The target is an HMA domain-containing protein from Bacteroidota.

Target sequence: MKRLLIFSGIILSSIGAFAQSNDIATIKDTVDGNCEMCKKRIEEAAFIKGVKRAEWNVDTHVLTVIYRPSKTDETSILQHVAKAGHSSPKVMATEADYKKLPECCQYKTNSCSH

Starting nanobody (VHH), numbered sequentially along the chain: QVQLVESGGGLVQAGGSLRLSCAASGFTFSNYIMYWYRQAPGKEREWVAAISPGGDTAEYADSVKGRFTISRDNAKNTVYLQMNSLKPEDTAVYYCYVNYRGSYWGQGTQVTVSA

Every structure and binding effect described here was inferred by computation, and none was measured.

## Step 1: Ser52→Tyr and Gly54→Trp

Two CDR2 edits, Ser52→Tyr and Gly54→Trp, together ranked far worse than the starting design, which remained the baseline. Ser52 had rested against the target's Phe47, while Gly54 only grazed its Glu44. The variant could not be placed reliably on the target. Two large rings may have crowded this loop, but their effects were not separated.

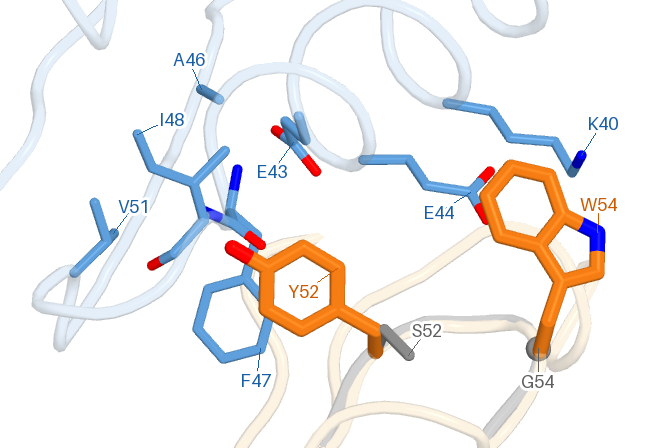
Ser52→Tyr and Gly54→Trp overlaid on the baseline pose, with old side chains gray, new ones orange and target residues, including Glu44 and Phe47, blue. Throughout, dashed lines are the polar contacts of just the one model drawn; the text goes by what most predictions agree on, which may be fewer bonds.

## Step 2: Glu59→Tyr

The predicted effect of Glu59→Tyr in CDR2 was strongly negative. The glutamate had lain against target Phe47 and Lys49 and hydrogen-bonded to the backbone of target Gly50. No dependable pose emerged with tyrosine, whose rigid ring perhaps could not follow this target loop as a flexible chain could.

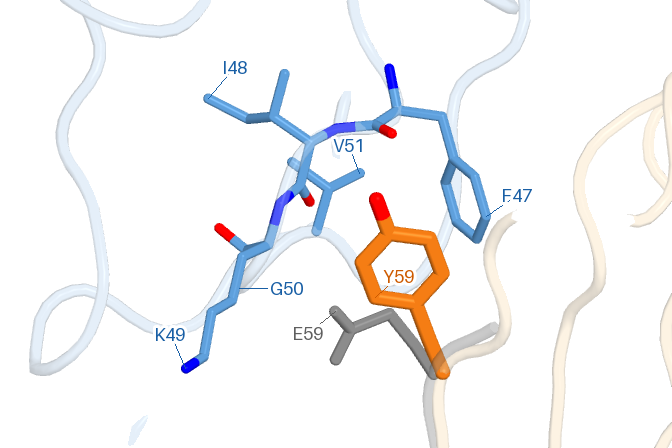
Glu59→Tyr overlaid on the baseline pose, near target Phe47, Lys49 and Gly50.

## Step 3: Asn99→Leu

In CDR3, Asn99→Leu greatly reduced predicted binding. The asparagine had hydrogen-bonded to both Lys39 and Glu55 of the target, as suits an amide that can donate and accept. Leucine is similar in size, but its side chain can do neither, which may explain why no convincing complex was modelled.

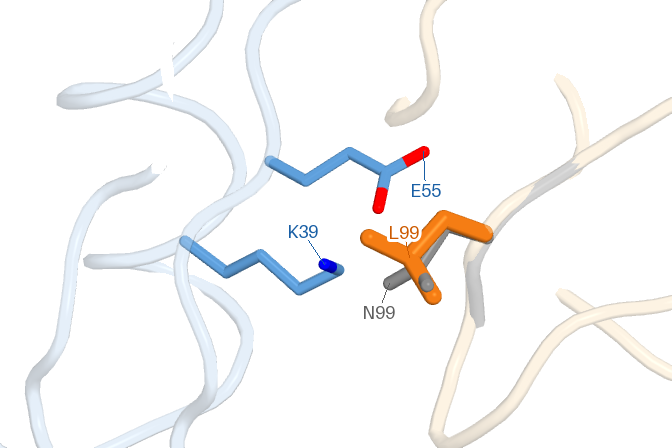
Asn99→Leu overlaid on the baseline pose, with target Lys39 and Glu55.

## Step 4: Tyr32→Asn and Ala50→Leu

Combining Tyr32→Asn in CDR1 with Ala50→Leu in CDR2 gave a variant that badly underperformed in silico. Tyr32 had hydrogen-bonded to target Glu36 and leaned on Lys39, and Ala50 had touched target Phe47. The new pose was uncertain. Asparagine may have been too short, leucine too bulky, or both.

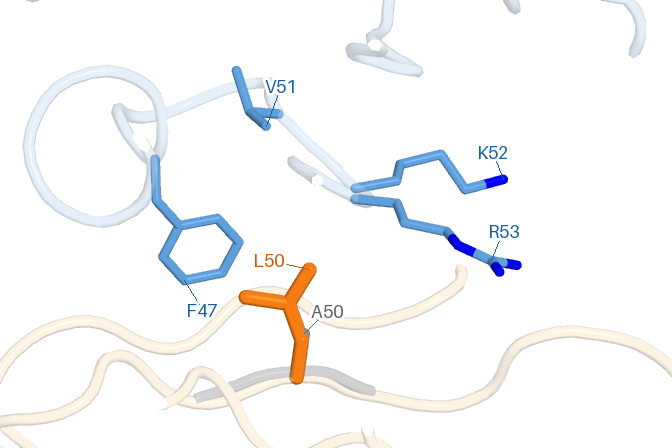
Ala50→Leu overlaid on the baseline pose, near target Phe47, Val51 and Lys52.

## Step 5: Tyr35→Met

Tyr35→Met, in CDR1, ranked worse than the baseline. The tyrosine had done two jobs, lying against target Arg53 and hydrogen-bonding to the backbone of target Ala54. Methionine offers neither a flat ring nor a hydroxyl, a plausible reason for the decline, although its own contacts could not be established.

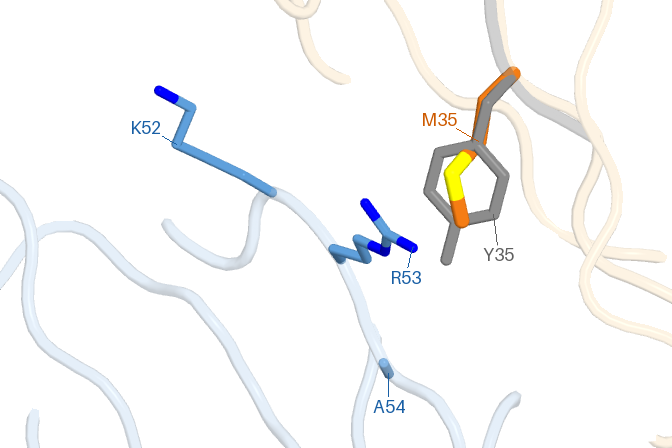
Tyr35→Met overlaid on the baseline pose, beside target Arg53 and Ala54.

## Step 6: Glu59→Arg

The charge reversal Glu59→Arg in CDR2 greatly improved predicted binding, and the variant became the baseline. Arginine kept the packing against target Phe47 and Lys49 and added Ile48. In place of the hydrogen bond to target Gly50, it bonded to the backbone of Phe47 and Ile48. A long chain tipped with hydrogen-bond donors probably suited the carbonyls of this loop.

Elsewhere, the binder's Pro53 gained contact with target Lys40 as Asn31 lost it, and binder Tyr97 lost its hydrogen bond to target Arg53. An unfavorable approach between binder Asp56 and target Glu44, both negative, also disappeared and may have contributed to the gain.

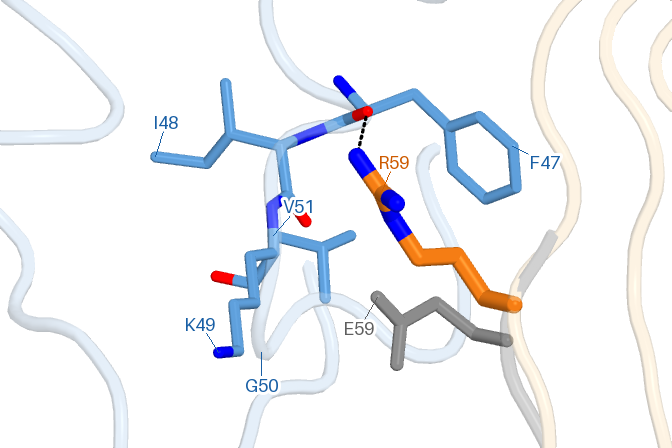
Glu59→Arg with target Phe47, Ile48, Lys49 and Gly50.

## Step 7: Thr57→Phe

Made on the baseline carrying Arg59, Thr57→Phe in CDR2 was expected to reduce affinity sharply. Threonine had sat against target Phe47, whereas phenylalanine hardly reached it, and the binder shifted on the target. Two aromatic rings can pack well together, but the geometry here apparently did not allow it.

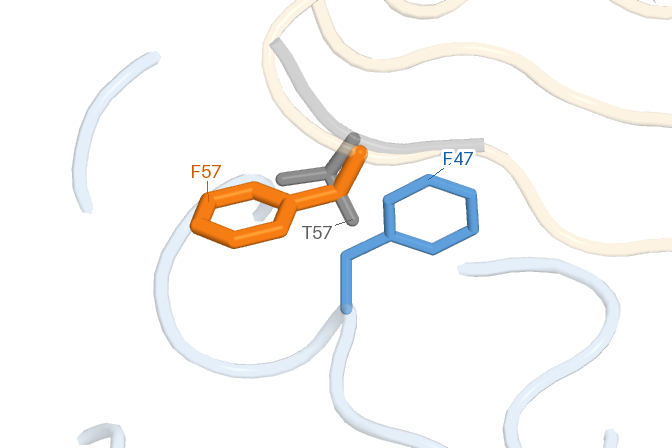
Thr57→Phe beside target Phe47.

## Step 8: Tyr97→Phe

Tyr97→Phe in CDR3 had a strongly negative predicted effect. The tyrosine had packed against target Arg53 and hydrogen-bonded to Glu55, and the variant had no trustworthy pose. Because this edit removed only a hydroxyl, it suggested that the polar link to target Glu55 mattered.

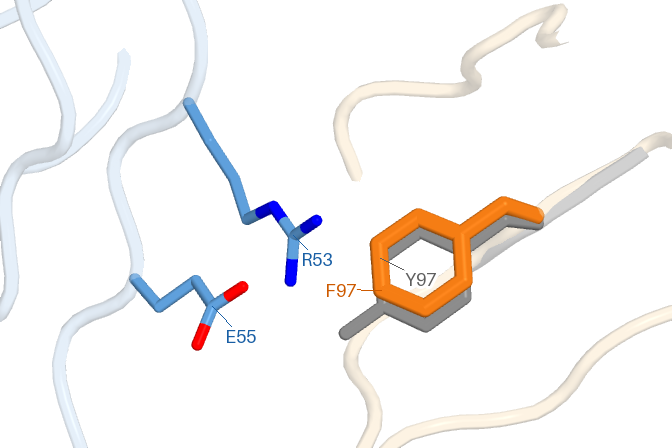
Tyr97→Phe with target Arg53 and Glu55.

## Step 9: Ala50→His

With Ala50→His in CDR2, the design ranked far worse. Alanine's methyl group had met target Phe47, and histidine left the binding arrangement unresolved. A shortage of room would fit both this result and the earlier variant containing leucine at this position.

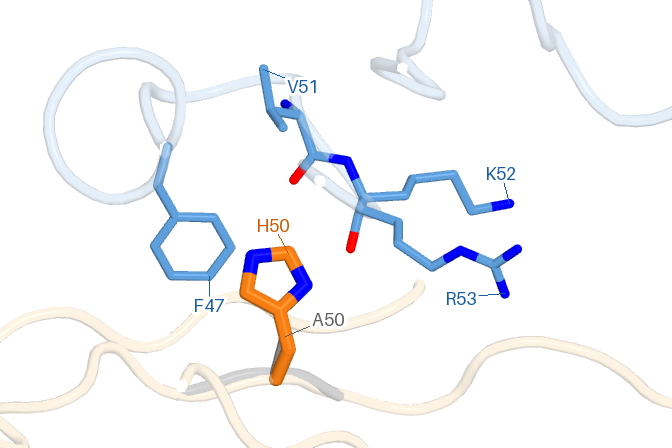
Ala50→His overlaid on the baseline pose, near target Phe47, Val51 and Lys52.

## Step 10: Ser52→Gly and Thr57→His

Predicted binding fell steeply when Ser52→Gly and Thr57→His were made together in CDR2. Both original residues had touched target Phe47, and no reliable pose showed what replaced those contacts. Glycine removed a side chain and may have loosened the loop, while histidine added bulk. Either could have been responsible.

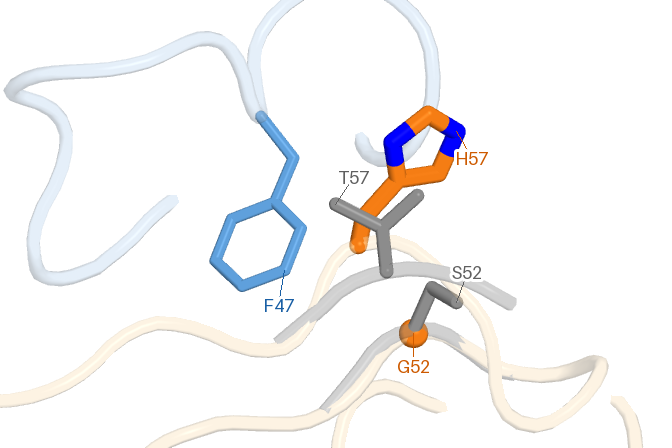
Ser52→Gly and Thr57→His overlaid on the baseline pose, with target Phe47.

## Step 11: Arg59→Ile

Arg59→Ile in CDR2 underperformed the baseline by a wide margin in silico. Isoleucine still touched target Phe47 but lost the packing against Ile48 and Lys49 and both backbone hydrogen bonds. Hydrophobic contact alone seemed insufficient at a position where arginine supplied both reach and donors.

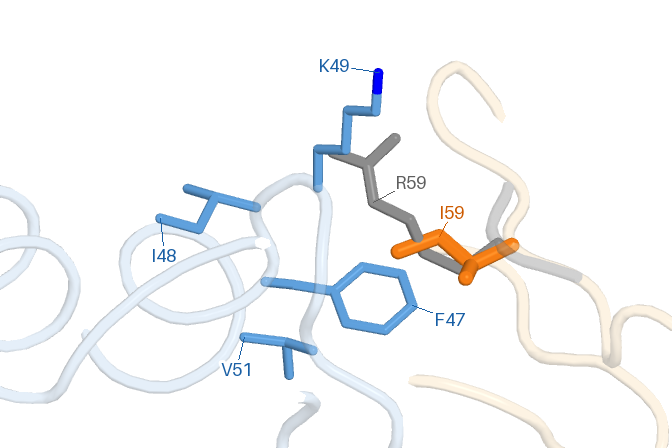
Arg59→Ile with target Phe47, Ile48 and Lys49.

## Step 12: Tyr32→Arg

The CDR1 edit Tyr32→Arg was expected to reduce affinity greatly. Tyrosine had bonded to target Glu36 while lying against Lys39. Arginine could in principle pair with that glutamate, but it would also bring positive charge near the lysine, and no credible pose was found. As with asparagine earlier, the combination of ring and hydroxyl may have been missed.

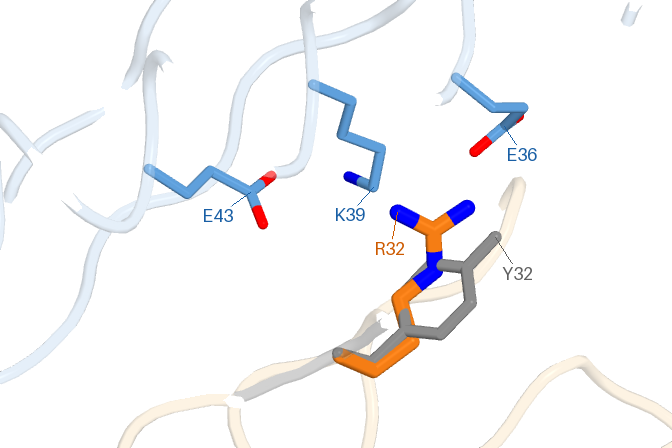
Tyr32→Arg overlaid on the baseline pose, near target Glu36, Lys39 and Glu43.

## Step 13: Ile33→Gly and Ile51→Thr

Ile33→Gly in CDR1, paired with Ile51→Thr in CDR2, ranked far worse. Ile33 had packed against target Glu43 and Phe47, while Ile51 only brushed Phe47. The variant's placement was uncertain. Glycine may have left a gap at the interface, though threonine could also have disturbed the binder's own packing.

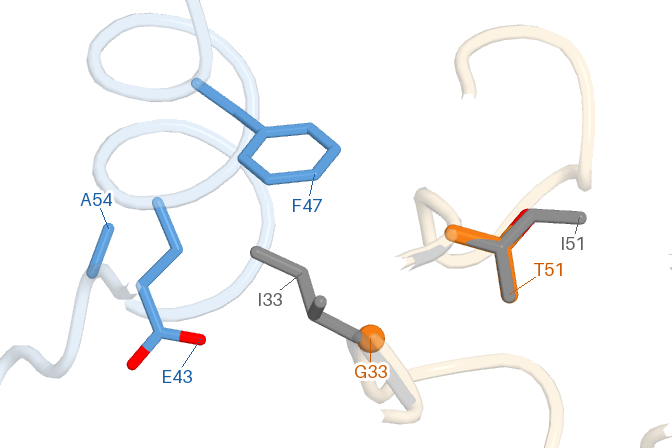
Ile33→Gly and Ile51→Thr overlaid on the baseline pose, with target Glu43 and Phe47.

## Step 14: Asn99→Pro and Arg101→Asn

For the CDR3 pair Asn99→Pro and Arg101→Asn, the predicted effect was strongly negative. Asn99 had bonded to target Lys39 and Glu55, and Arg101 had formed salt bridges with target Glu36 and Asp59. No firm pose remained. Proline lacks a polar side chain and asparagine lacks a charge, so either edit could have broken this network.

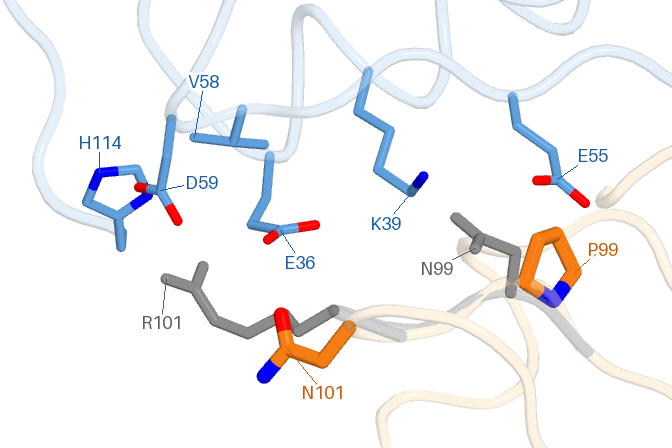
Asn99→Pro and Arg101→Asn overlaid on the baseline pose, with target Glu36, Lys39, Glu55 and Asp59.

## Step 15: Pro53→Ser

Pro53→Ser in CDR2 ranked better and joined Arg59 in the baseline. Proline had packed against target Lys40 and Glu44, whereas serine hydrogen-bonded to Glu44 through both its backbone and its side chain. Binder Ile33 also gained contact with that glutamate. Replacing proline frees a backbone NH, which together with the hydroxyl probably made a better partner for the carboxylate.

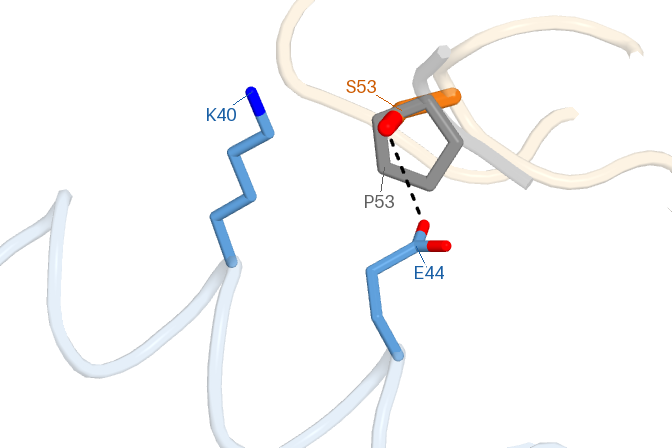
Pro53→Ser with target Lys40 and Glu44.

## Step 16: Thr57→Tyr

Predicted binding was much reduced by Thr57→Tyr in CDR2. Threonine had still been touching target Phe47, and the tyrosine variant could not be positioned with confidence. Together with the phenylalanine and histidine variants, this suggested that a ring fitted poorly at binder position 57.

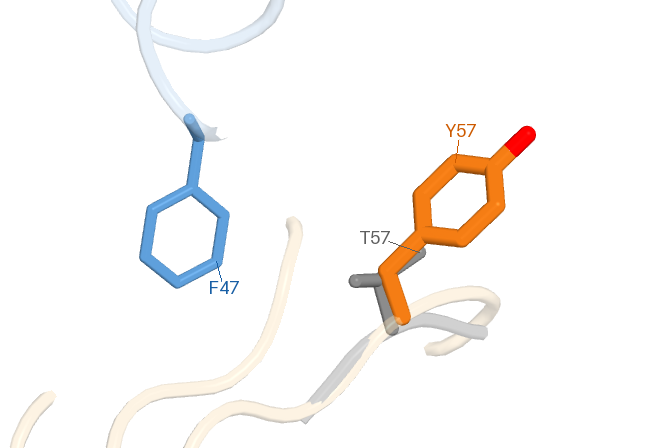
Thr57→Tyr beside target Phe47.

## Step 17: Ile33→Leu and Tyr100→Thr

The variant with Ile33→Leu in CDR1 and Tyr100→Thr in CDR3 outperformed the baseline in silico, and both edits were carried forward. Leucine touched the same target residues as isoleucine: Glu43, Glu44 and Phe47. Tyr100 had only skimmed target Lys39, but Thr100 hydrogen-bonded to it through its own backbone. Meanwhile, binder Asn99 lost its hydrogen bond to target Glu55. The gain could have come from leucine's shape, the new backbone bond, or both.

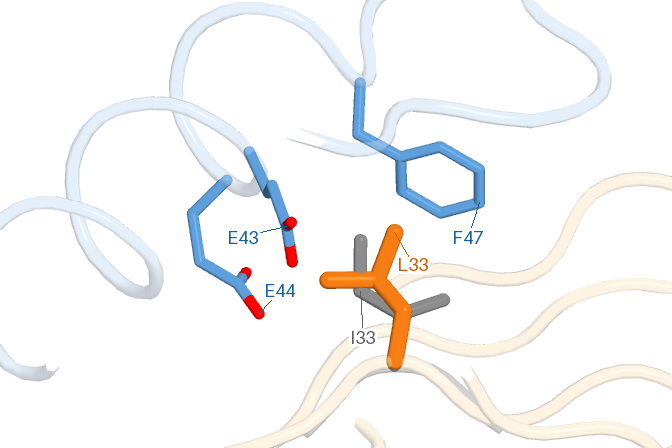
Ile33→Leu with target Glu43, Glu44 and Phe47.

## Step 18: Leu33→Lys

Leu33→Lys in CDR1 ranked far worse than the new baseline. Leucine had rested against target Glu43, Glu44 and Phe47, and lysine gave no reliable pose despite the two nearby acids. The position probably needed nonpolar bulk, and burying a charge there may have cost more than a salt bridge could repay.

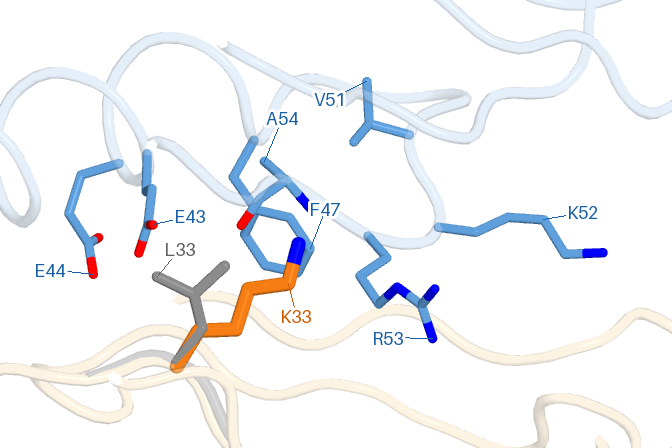
Leu33→Lys overlaid on the baseline pose, near target Glu43, Glu44 and Phe47.

## Step 19: Tyr97→Arg

The predicted effect of Tyr97→Arg in CDR3 was negative, and the edit was not kept. Tyrosine had packed against target Arg53 and Glu55 and hydrogen-bonded to the latter. Arginine formed a salt bridge with Glu55 and still touched Arg53, but brought two positive charges close together. Given the phenylalanine result, a neutral hydrogen-bond donor seemed the best match for this oppositely charged pair.

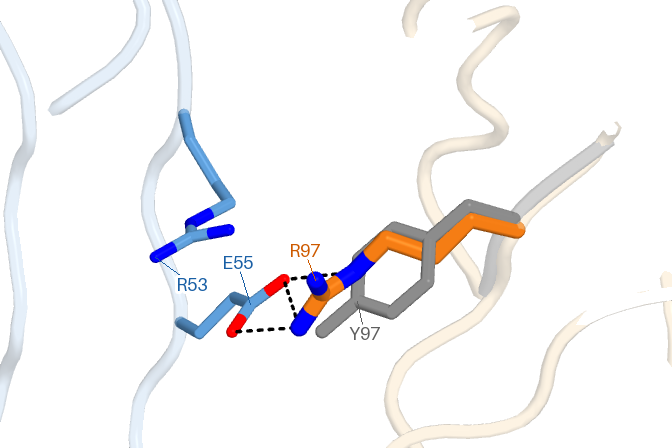
Tyr97→Arg with target Arg53 and Glu55.

## The final design and what the target favors

The best design overall was the one from step 17, carrying Ile33→Leu, Pro53→Ser, Glu59→Arg and Tyr100→Thr. It ranked far better than the start, and its interface was predicted with confidence.

Final sequence: QVQLVESGGGLVQAGGSLRLSCAASGFTFSNYLMYWYRQAPGKEREWVAAISSGGDTARYADSVKGRFTISRDNAKNTVYLQMNSLKPEDTAVYYCYVNTRGSYWGQGTQVTVSA

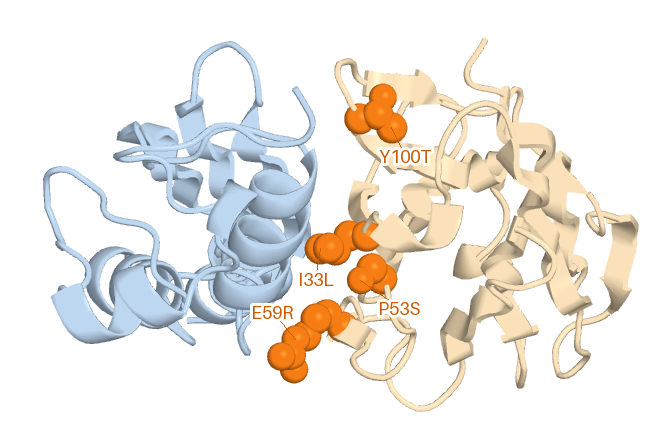
The whole final complex, with the target pale blue, the binder pale orange and the side chains that differ from the start as orange spheres.

The predictions favored a close fit around the target's Phe47, built from the binder's small Ala50, Ser52 and Thr57 and an aliphatic side chain at position 33. Arginine at binder position 59 gave the largest predicted gain, lying along target residues 47 to 49 and bonding to the backbone there. At binder position 53, serine was preferred to proline as a partner for target Glu44.

Across the charged part of the site, the models favored well-placed polar groups. Tyrosines at binder positions 32, 35 and 97 combined packing with hydrogen bonds to target Glu36, the Ala54 backbone and Glu55, respectively. Binder Asn99 and the backbone of Thr100 engaged target Lys39, while Arg101 paired with target Glu36 and Asp59. The framework residues Tyr37, Trp47 and Asp62 contacted target Arg53, Lys52 and Arg68, respectively, but were never varied.

The predictions argued against bulky replacements for the small residues around target Phe47, against removing hydrogen-bonding groups, and against positive charges at binder positions 32, 33 and 97, even though a target glutamate lay beside each.